Q: The target is a type II toxin-antitoxin system RelE/ParE family toxin from Bacillota.

Target sequence: MCYEVIPTDKFISDLKFYINKRKYKHIDDDVDIVVEQLEKGVLVGDTINDIKLPNGEDAFKARAKNTDTRVGQSNGYRIIYYVIQNEKTIFLLTVYYKKDDNRIPSKNEIIEIINEFYS

Starting nanobody, numbered sequentially: QLQLVESGGGLVQAGGSLRLSCTASGFAFLAGWFRQGPGKEREFVASIARLRSRTNYADSVKGRFTISRDNAKNTLYLQMNSLKSEDTAVYYCAANDELYGEYVLPEGTVKYWGKGTRVTVSS

Here is the predicted structure of the unmutated complex.
């Protein structure tokens, strides 16, 4: 099974931030581990409760290690994504480092990112 | 402000090979090459994204050209094999730090351009 994985502008901006401002030069490799699984249709991570999505679809939170700070999945990056199964498409909404408290999105912020697609 | 510097252009005989390089001063999510031949409009050649190294090629170069990247060096490469006279052009490095809905690099969306490097294919 093959999914098309498409990053949002927000996700790309997050990558730029971590590479340029935090100097996490390995974030591409760390994220790609998760994206490879998603392309194969392995929907890693947990559903995010209490988020209403258009068409009743679920948002997910996947975990990735942070090679630059030498932490595993439990303390590493979080990748927020949602799935349109009937189109075999996954949108990467945002990525954040769990230990970077000022960058952890609220549920409302996640909903806002999703709603930009339907506005 | 992202700066793009191309190198590797030159004179090469038909059937030969040449490798172009483009060094970026910083982050580029989607980058690629365009070219402009004598008396022609600038056309897309190839692009590559950081995510999973996703590539796209113009039909005229598929199977002959290979795009690649080295993120540690902020460098983009175009390996050009089996060169033809119609490949004669100024080759421009192009980049965008935004991507929405597409992995292709439409010319109208390009945010950053290099100055170009000339490739001449003699017969």
């Amino acid at each position: 099974m093959c999914y098309e994985v498409i990053p949002t502008d927000k996700f790309i901006s997050d990558l730029k931030f971590y590479i340029n401002k935090r100097k996490y030069k390995h974030i591409d490799d760390d994220v790609d581990i998760v994206v490879e699984q998603l392309e194969k249709g392995v929907l890693v991570g947990d559903t995010i409760n209490d988020i209403k999505l258009p068409n009743g679809e679920d948002a997910f939170k996947a975990r990735a290690k942070n090679t630059d700070t030498r932490v595993g999945q439990s303390n590493g990056y979080r990748i927020i994504y949602y799935v349109i199964q009937n189109e075999k498409t996954i949108f990467l909404l945002t990525v954040y480092y769990k230990k970077d408290d000022n960058r952890i999105p609220s549920k409302n912020e996640i909903i806002e990112i999703i709603n930009e697609f339907y506005s | 402000q992202l700066q793009l510097v191309e190198s590797g252009g030159g004179l090469v005989q038909a059937g030969g090979s040449l490798r172009l390089s483009c060094t970026a001063s910083g982050f580029a999510f989607l980058a690629g090459w365009f070219r402009q031949g004598p008396g022609k409009e600038r056309e897309f050649v190839a692009s590559i994204a950081r995510l999973r190294s996703r590539t796209n090629y113009a039909d005229s170069v598929k199977g002959r050209f290979t795009i690649s990247r080295d993120n540690a060096k902020n460098t983009l490469y175009l390996q050009m094999n089996s060169l033809k006279s119609e490949d004669t052009a100024v080759y421009y490095c192009a980049a965008n730090d935004e991507l929405y809905g597409e992995y292709v690099l439409p010319e109208g969306t390009v945010k950053y351009w290099g100055k170009g490097t000339r490739v001449t294919v003699s017969s």

A: All structures and binding effects here are computed estimates that experiments would have to confirm.

Q: The first design combines F29E and D97Q. Binder F29 rests against target P7, I12 and L15, and binder D97 forms a salt bridge with target K16. Should I worry about binding?

A: Yes, it is predicted to become far worse, with no reliable bound pose. Placing a charge against a nonpolar patch and removing a salt bridge could each hurt, but their effects can't be separated. The starting sequence remains the working design.

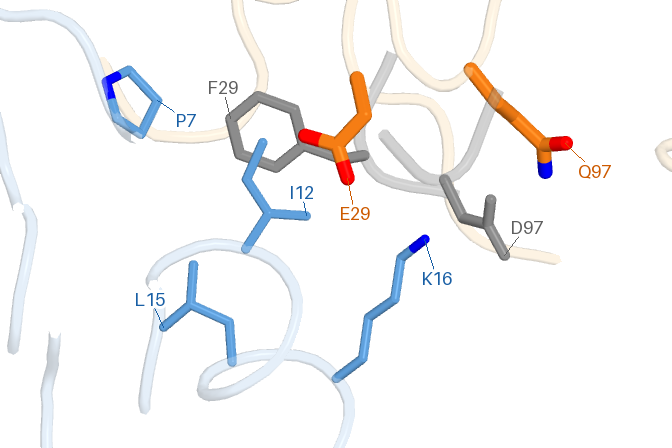
F29E and D97Q near target P7, I12, L15 and K16, with old side chains gray, new ones orange and target residues blue. These views use one predicted model apiece and draw its polar contacts as dashes; the text follows the consensus of the predictions, so the two can differ.

Q: Binder R52 lies along target D32, V35, E36 and E39, forming salt bridges with the glutamates and a backbone hydrogen bond to D32. Does R52S gain or lose affinity?

A: It loses a great deal of predicted affinity, and its placement becomes uncertain. Serine probably lacks both the reach and the positive charge that suit this acidic helix.

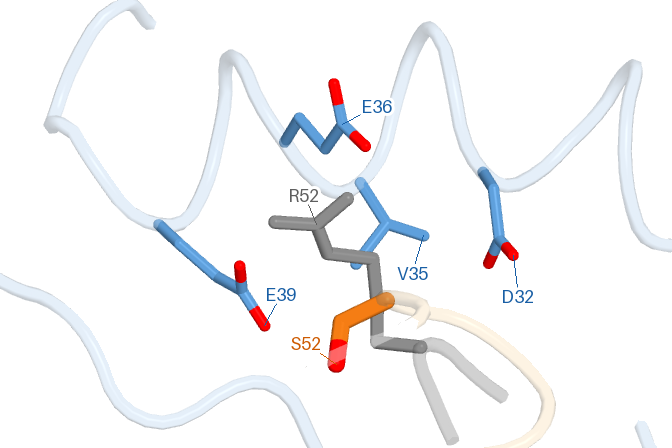
R52S beside target D32, V35, E36 and E39.

Q: Binder F27 touches target I12, L15, K16 and I19, while binder E98 sits near target D9. Is F27Y with E98Y an upgrade or a downgrade?

A: A predicted upgrade, and both mutations enter the working design. Y27 keeps the same neighbours, and Y98 settles against target D9 and I12. Elsewhere, binder N71 meets target D28, and binder Y103 loses contact with target P7. Replacing repulsion between negative charges with aromatic packing may help, though this design isolates neither mutation.

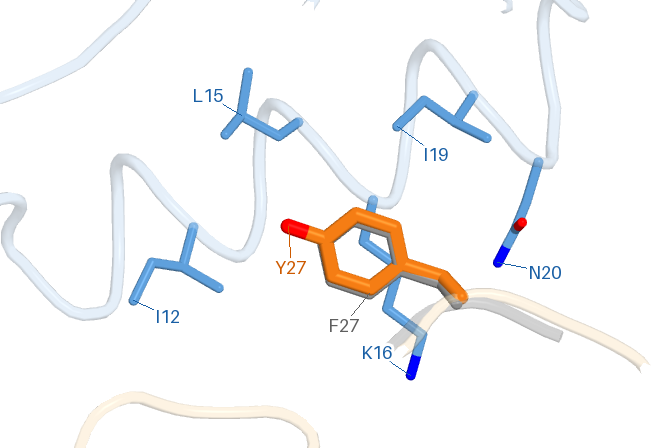
F27Y among target I12, L15, K16, I19 and N20.

Q: Binder L51 touches target P7 and V35, and binder R52 still lies along the acidic helix, paired with target E39. How do L51I and R52Y together alter recognition?

A: Modelled recognition worsens sharply. I51 touches target D28 instead of its former partners. Y52 keeps the backbone bond to target D32, touches V35 and E39, and hydrogen-bonds to the backbone of V5, but the salt bridge is gone. The new contacts apparently can't make up for the lost charge, the shifted packing, or both.

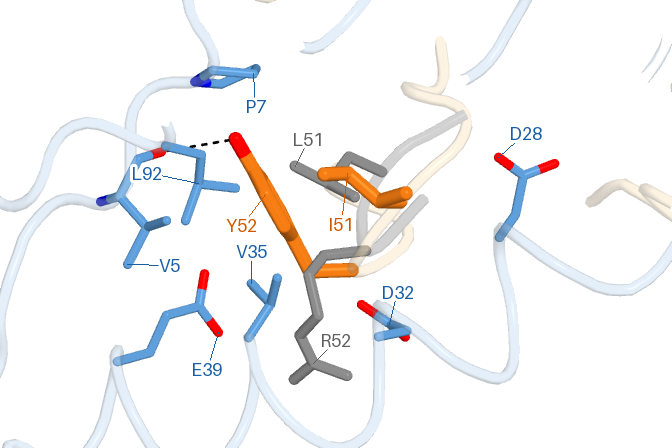
L51I and R52Y with target V5, P7, D28, D32, V35, E39 and L92.

Q: Binder R50 lies against target D28 and forms a salt bridge with it. I'm worried R50N might wreck binding. Should I be?

A: Yes, predicted binding falls steeply, and no convincing complex emerges. Asparagine is short and neutral, so losing the salt bridge is a likely cause.

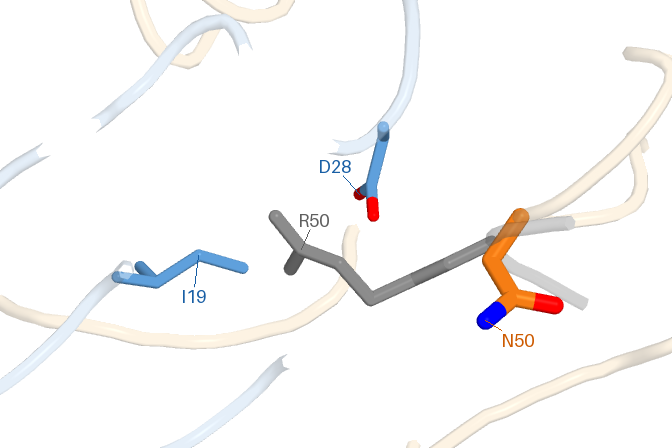
R50N near target I19 and D28.

Q: In the working design, F29 touches target P7 and I12. Tell me whether F29W gains or loses affinity.

A: It is predicted to lose heavily, and the nanobody can't be placed with confidence. Tryptophan is still aromatic and hydrophobic, which suggests that its larger ring system doesn't fit here.

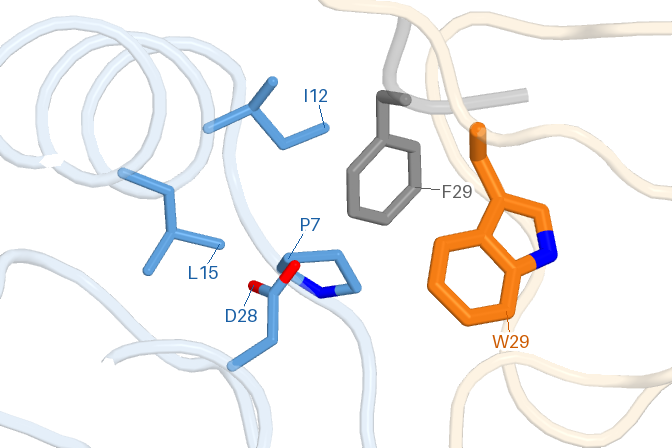
F29W with target P7, I12, L15 and D28.

Q: Neither A31 nor V104 of the binder touches the target consistently. Is A31M with V104G an upgrade or a downgrade?

A: An upgrade in the predictions, so both are carried forward. Neither new residue makes a lasting target contact. Binder Y27 also loses target L15, and binder N71 loses its packing and hydrogen bond with target D28. The contacts don't explain the gain, though an indirect effect on loop shape is possible.

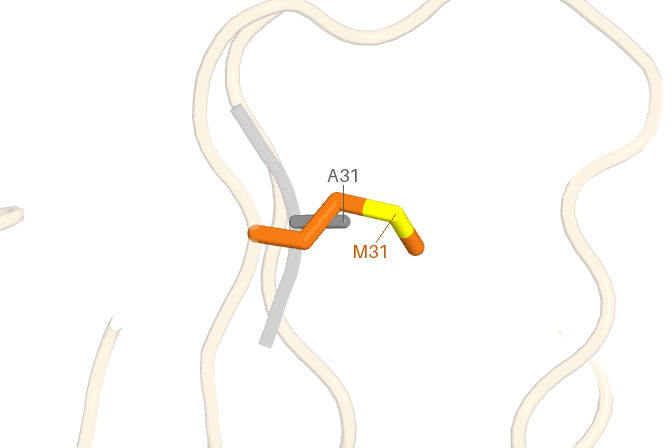
A31M, with no target residue close enough to be drawn.

Q: Binder R50 pairs with target D28, and binder L99 leans on target P7. How does R50V with L99I change recognition?

A: It is computed to be much worse, with no dependable pose. Valine can't form the salt bridge, which fits the R50N result, but isoleucine's different branching could also contribute.

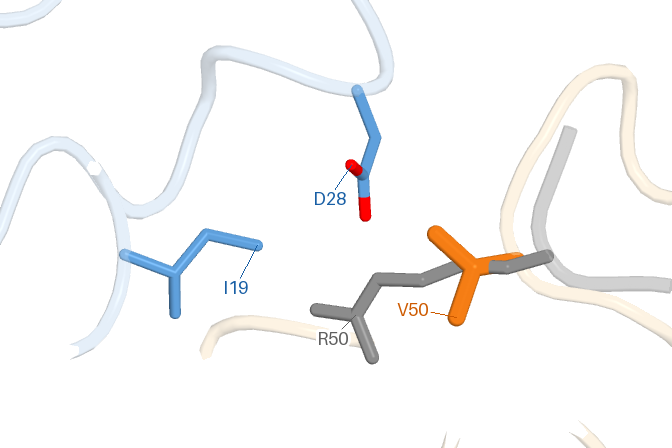
R50V near target I19 and D28.

Q: Binder D97 now only grazes target I12. Should I worry that D97E will spoil binding?

A: No, it is expected to enhance it, and it joins the working design. E97 forms a salt bridge with target K16, as D97 does in the starting complex. The extra methylene group probably lets the same charge reach the lysine in the current loop arrangement.

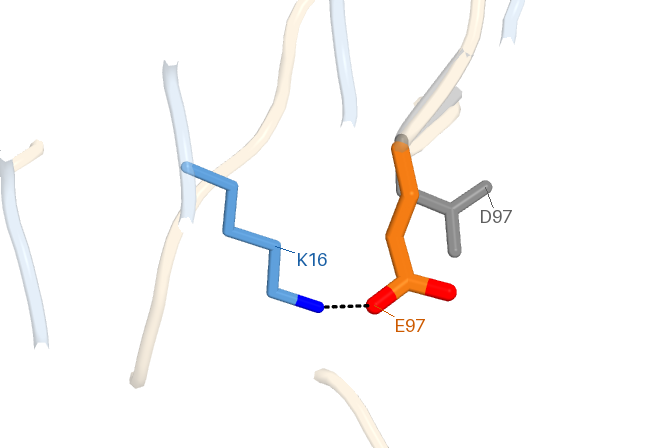
D97E beside target K16.

Q: Binder Y103 hydrogen-bonds to the backbone of target V5, in a strand. Does Y103N gain or lose affinity?

A: It loses much of its predicted affinity. N103 makes no consistent target contact, probably because it is too short. Binder Y100 takes up a bond to the V5 backbone, while binder Y98 leaves target D9, I12 and S13 to touch and hydrogen-bond with K16. That rearrangement apparently doesn't compensate.

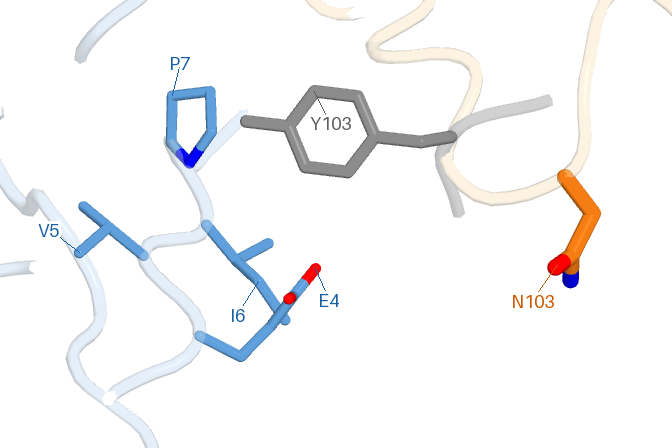
Y103N alongside target E4, V5, I6 and P7.

Q: Back at binder F29, which sits against target P7 and I12, is F29L an upgrade or a downgrade?

A: A large predicted downgrade, leaving the pose unresolved. Leucine is hydrophobic but smaller and has no flat ring. Together with F29W, this suggests that the patch selects for phenylalanine's size and shape.

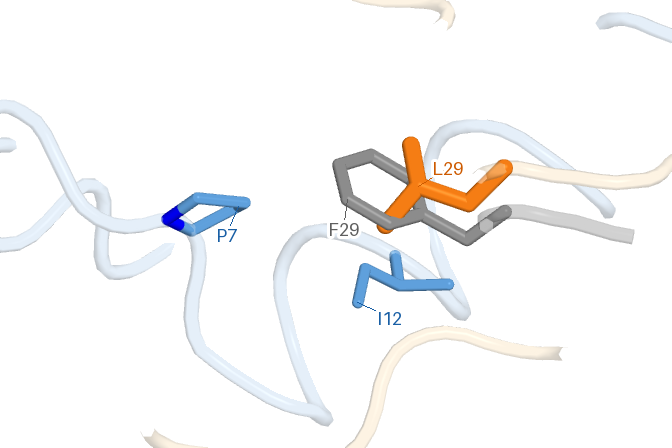
F29L with target P7 and I12.

Q: How does R50Y, replacing the arginine paired with target D28, alter recognition?

A: Modelled recognition deteriorates badly, and there is no trustworthy pose to inspect. Tyrosine offers bulk and a hydrogen-bonding group, but these seem a poor substitute for a flexible, positively charged side chain.

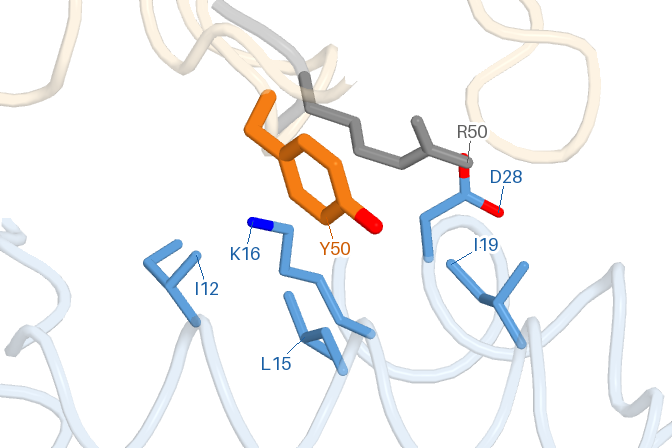
R50Y with target I12, L15, K16, I19 and D28.

Q: R50D puts aspartate in place of that same partner of target D28. Should I be worried?

A: Yes, binding is predicted to worsen greatly, again without a settled pose. Aspartate may repel D28, but neutral replacements also fare badly, so the missing arginine is the simplest shared explanation.

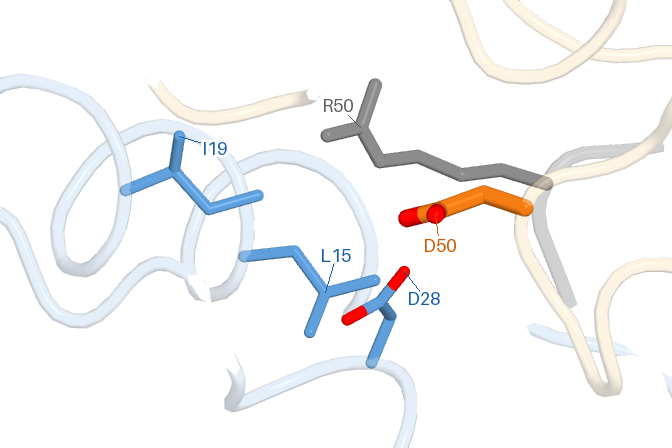
R50D near target L15, I19 and D28.

Q: Binder Y27 currently touches target I12, K16 and I19. Tell me whether Y27F, a return to the starting residue, gains or loses affinity.

A: It gains predicted affinity and becomes the working design. F27 keeps those contacts and recovers target L15, so the ring probably sits better on this largely nonpolar surface without a hydroxyl. That hints that E98Y drives the gain in the earlier F27Y and E98Y pair, although other positions now differ too.

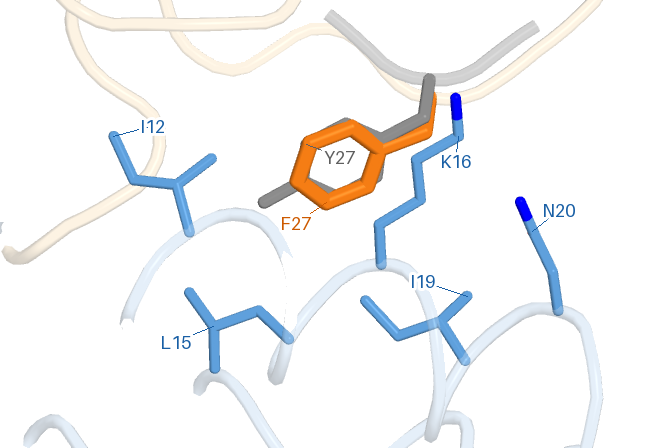
Y27F among target I12, L15, K16, I19 and N20.

Q: With binder F27 against target I12, L15, K16 and I19, is F27N an upgrade or a downgrade?

A: A severe downgrade in predicted binding, with no credible pose of its own. Small, polar asparagine presumably can't cover the hydrophobic face of this helix.

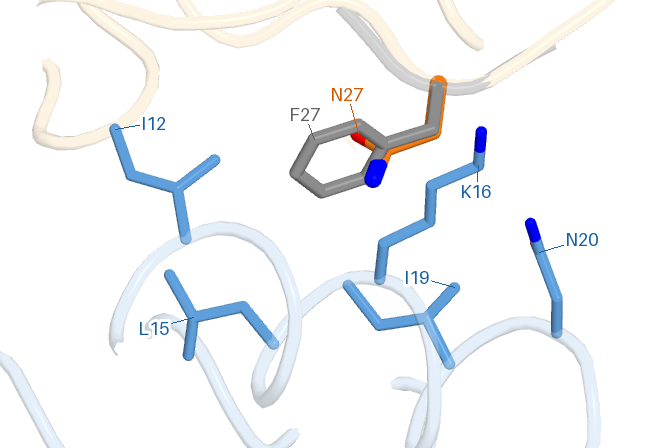
F27N laid onto the working design's pose, with target I12, L15, K16, I19 and N20.

Q: Which design is best overall?

A: The one carrying A31M, D97E, E98Y and V104G, with phenylalanine back at position 27. It is predicted to bind far better than the start, and its interface is modelled with confidence.

Final sequence: QLQLVESGGGLVQAGGSLRLSCTASGFAFLMGWFRQGPGKEREFVASIARLRSRTNYADSVKGRFTISRDNAKNTLYLQMNSLKSEDTAVYYCAANEYLYGEYGLPEGTVKYWGKGTRVTVSS

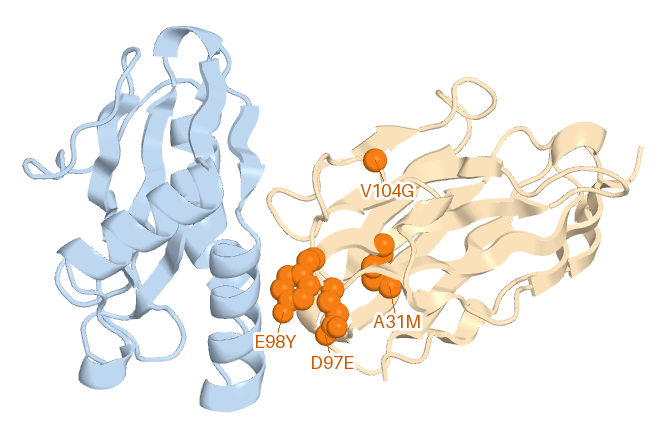
The final complex, with the target pale blue, the binder pale orange and side chains that differ from the start as orange spheres.

Q: What does this target want from a binder?

A: The predictions favor closely fitted hydrophobic contacts bordered by complementary charges. They prefer phenylalanine at binder position 27, against target I12, L15, K16 and I19, and at position 29, against target P7 and I12. They favor arginine at binder positions 50 and 52, facing target D28 and E39, and glutamate at 97 to reach target K16. Tyrosine suits position 103, where it reaches the backbone of target V5, and probably 98, over target D9, I12 and S13.

Binder L51 and L99 add packing around target P7, and binder R54 pairs with target E4, but none is varied alone. Binder M31 and G104 are favored as a pair, for unclear reasons. The predictions argue against removing the positive charge at 50 or 52, resizing the side chain at 29, making 27 more polar, or swapping the tyrosine at 103 for something short.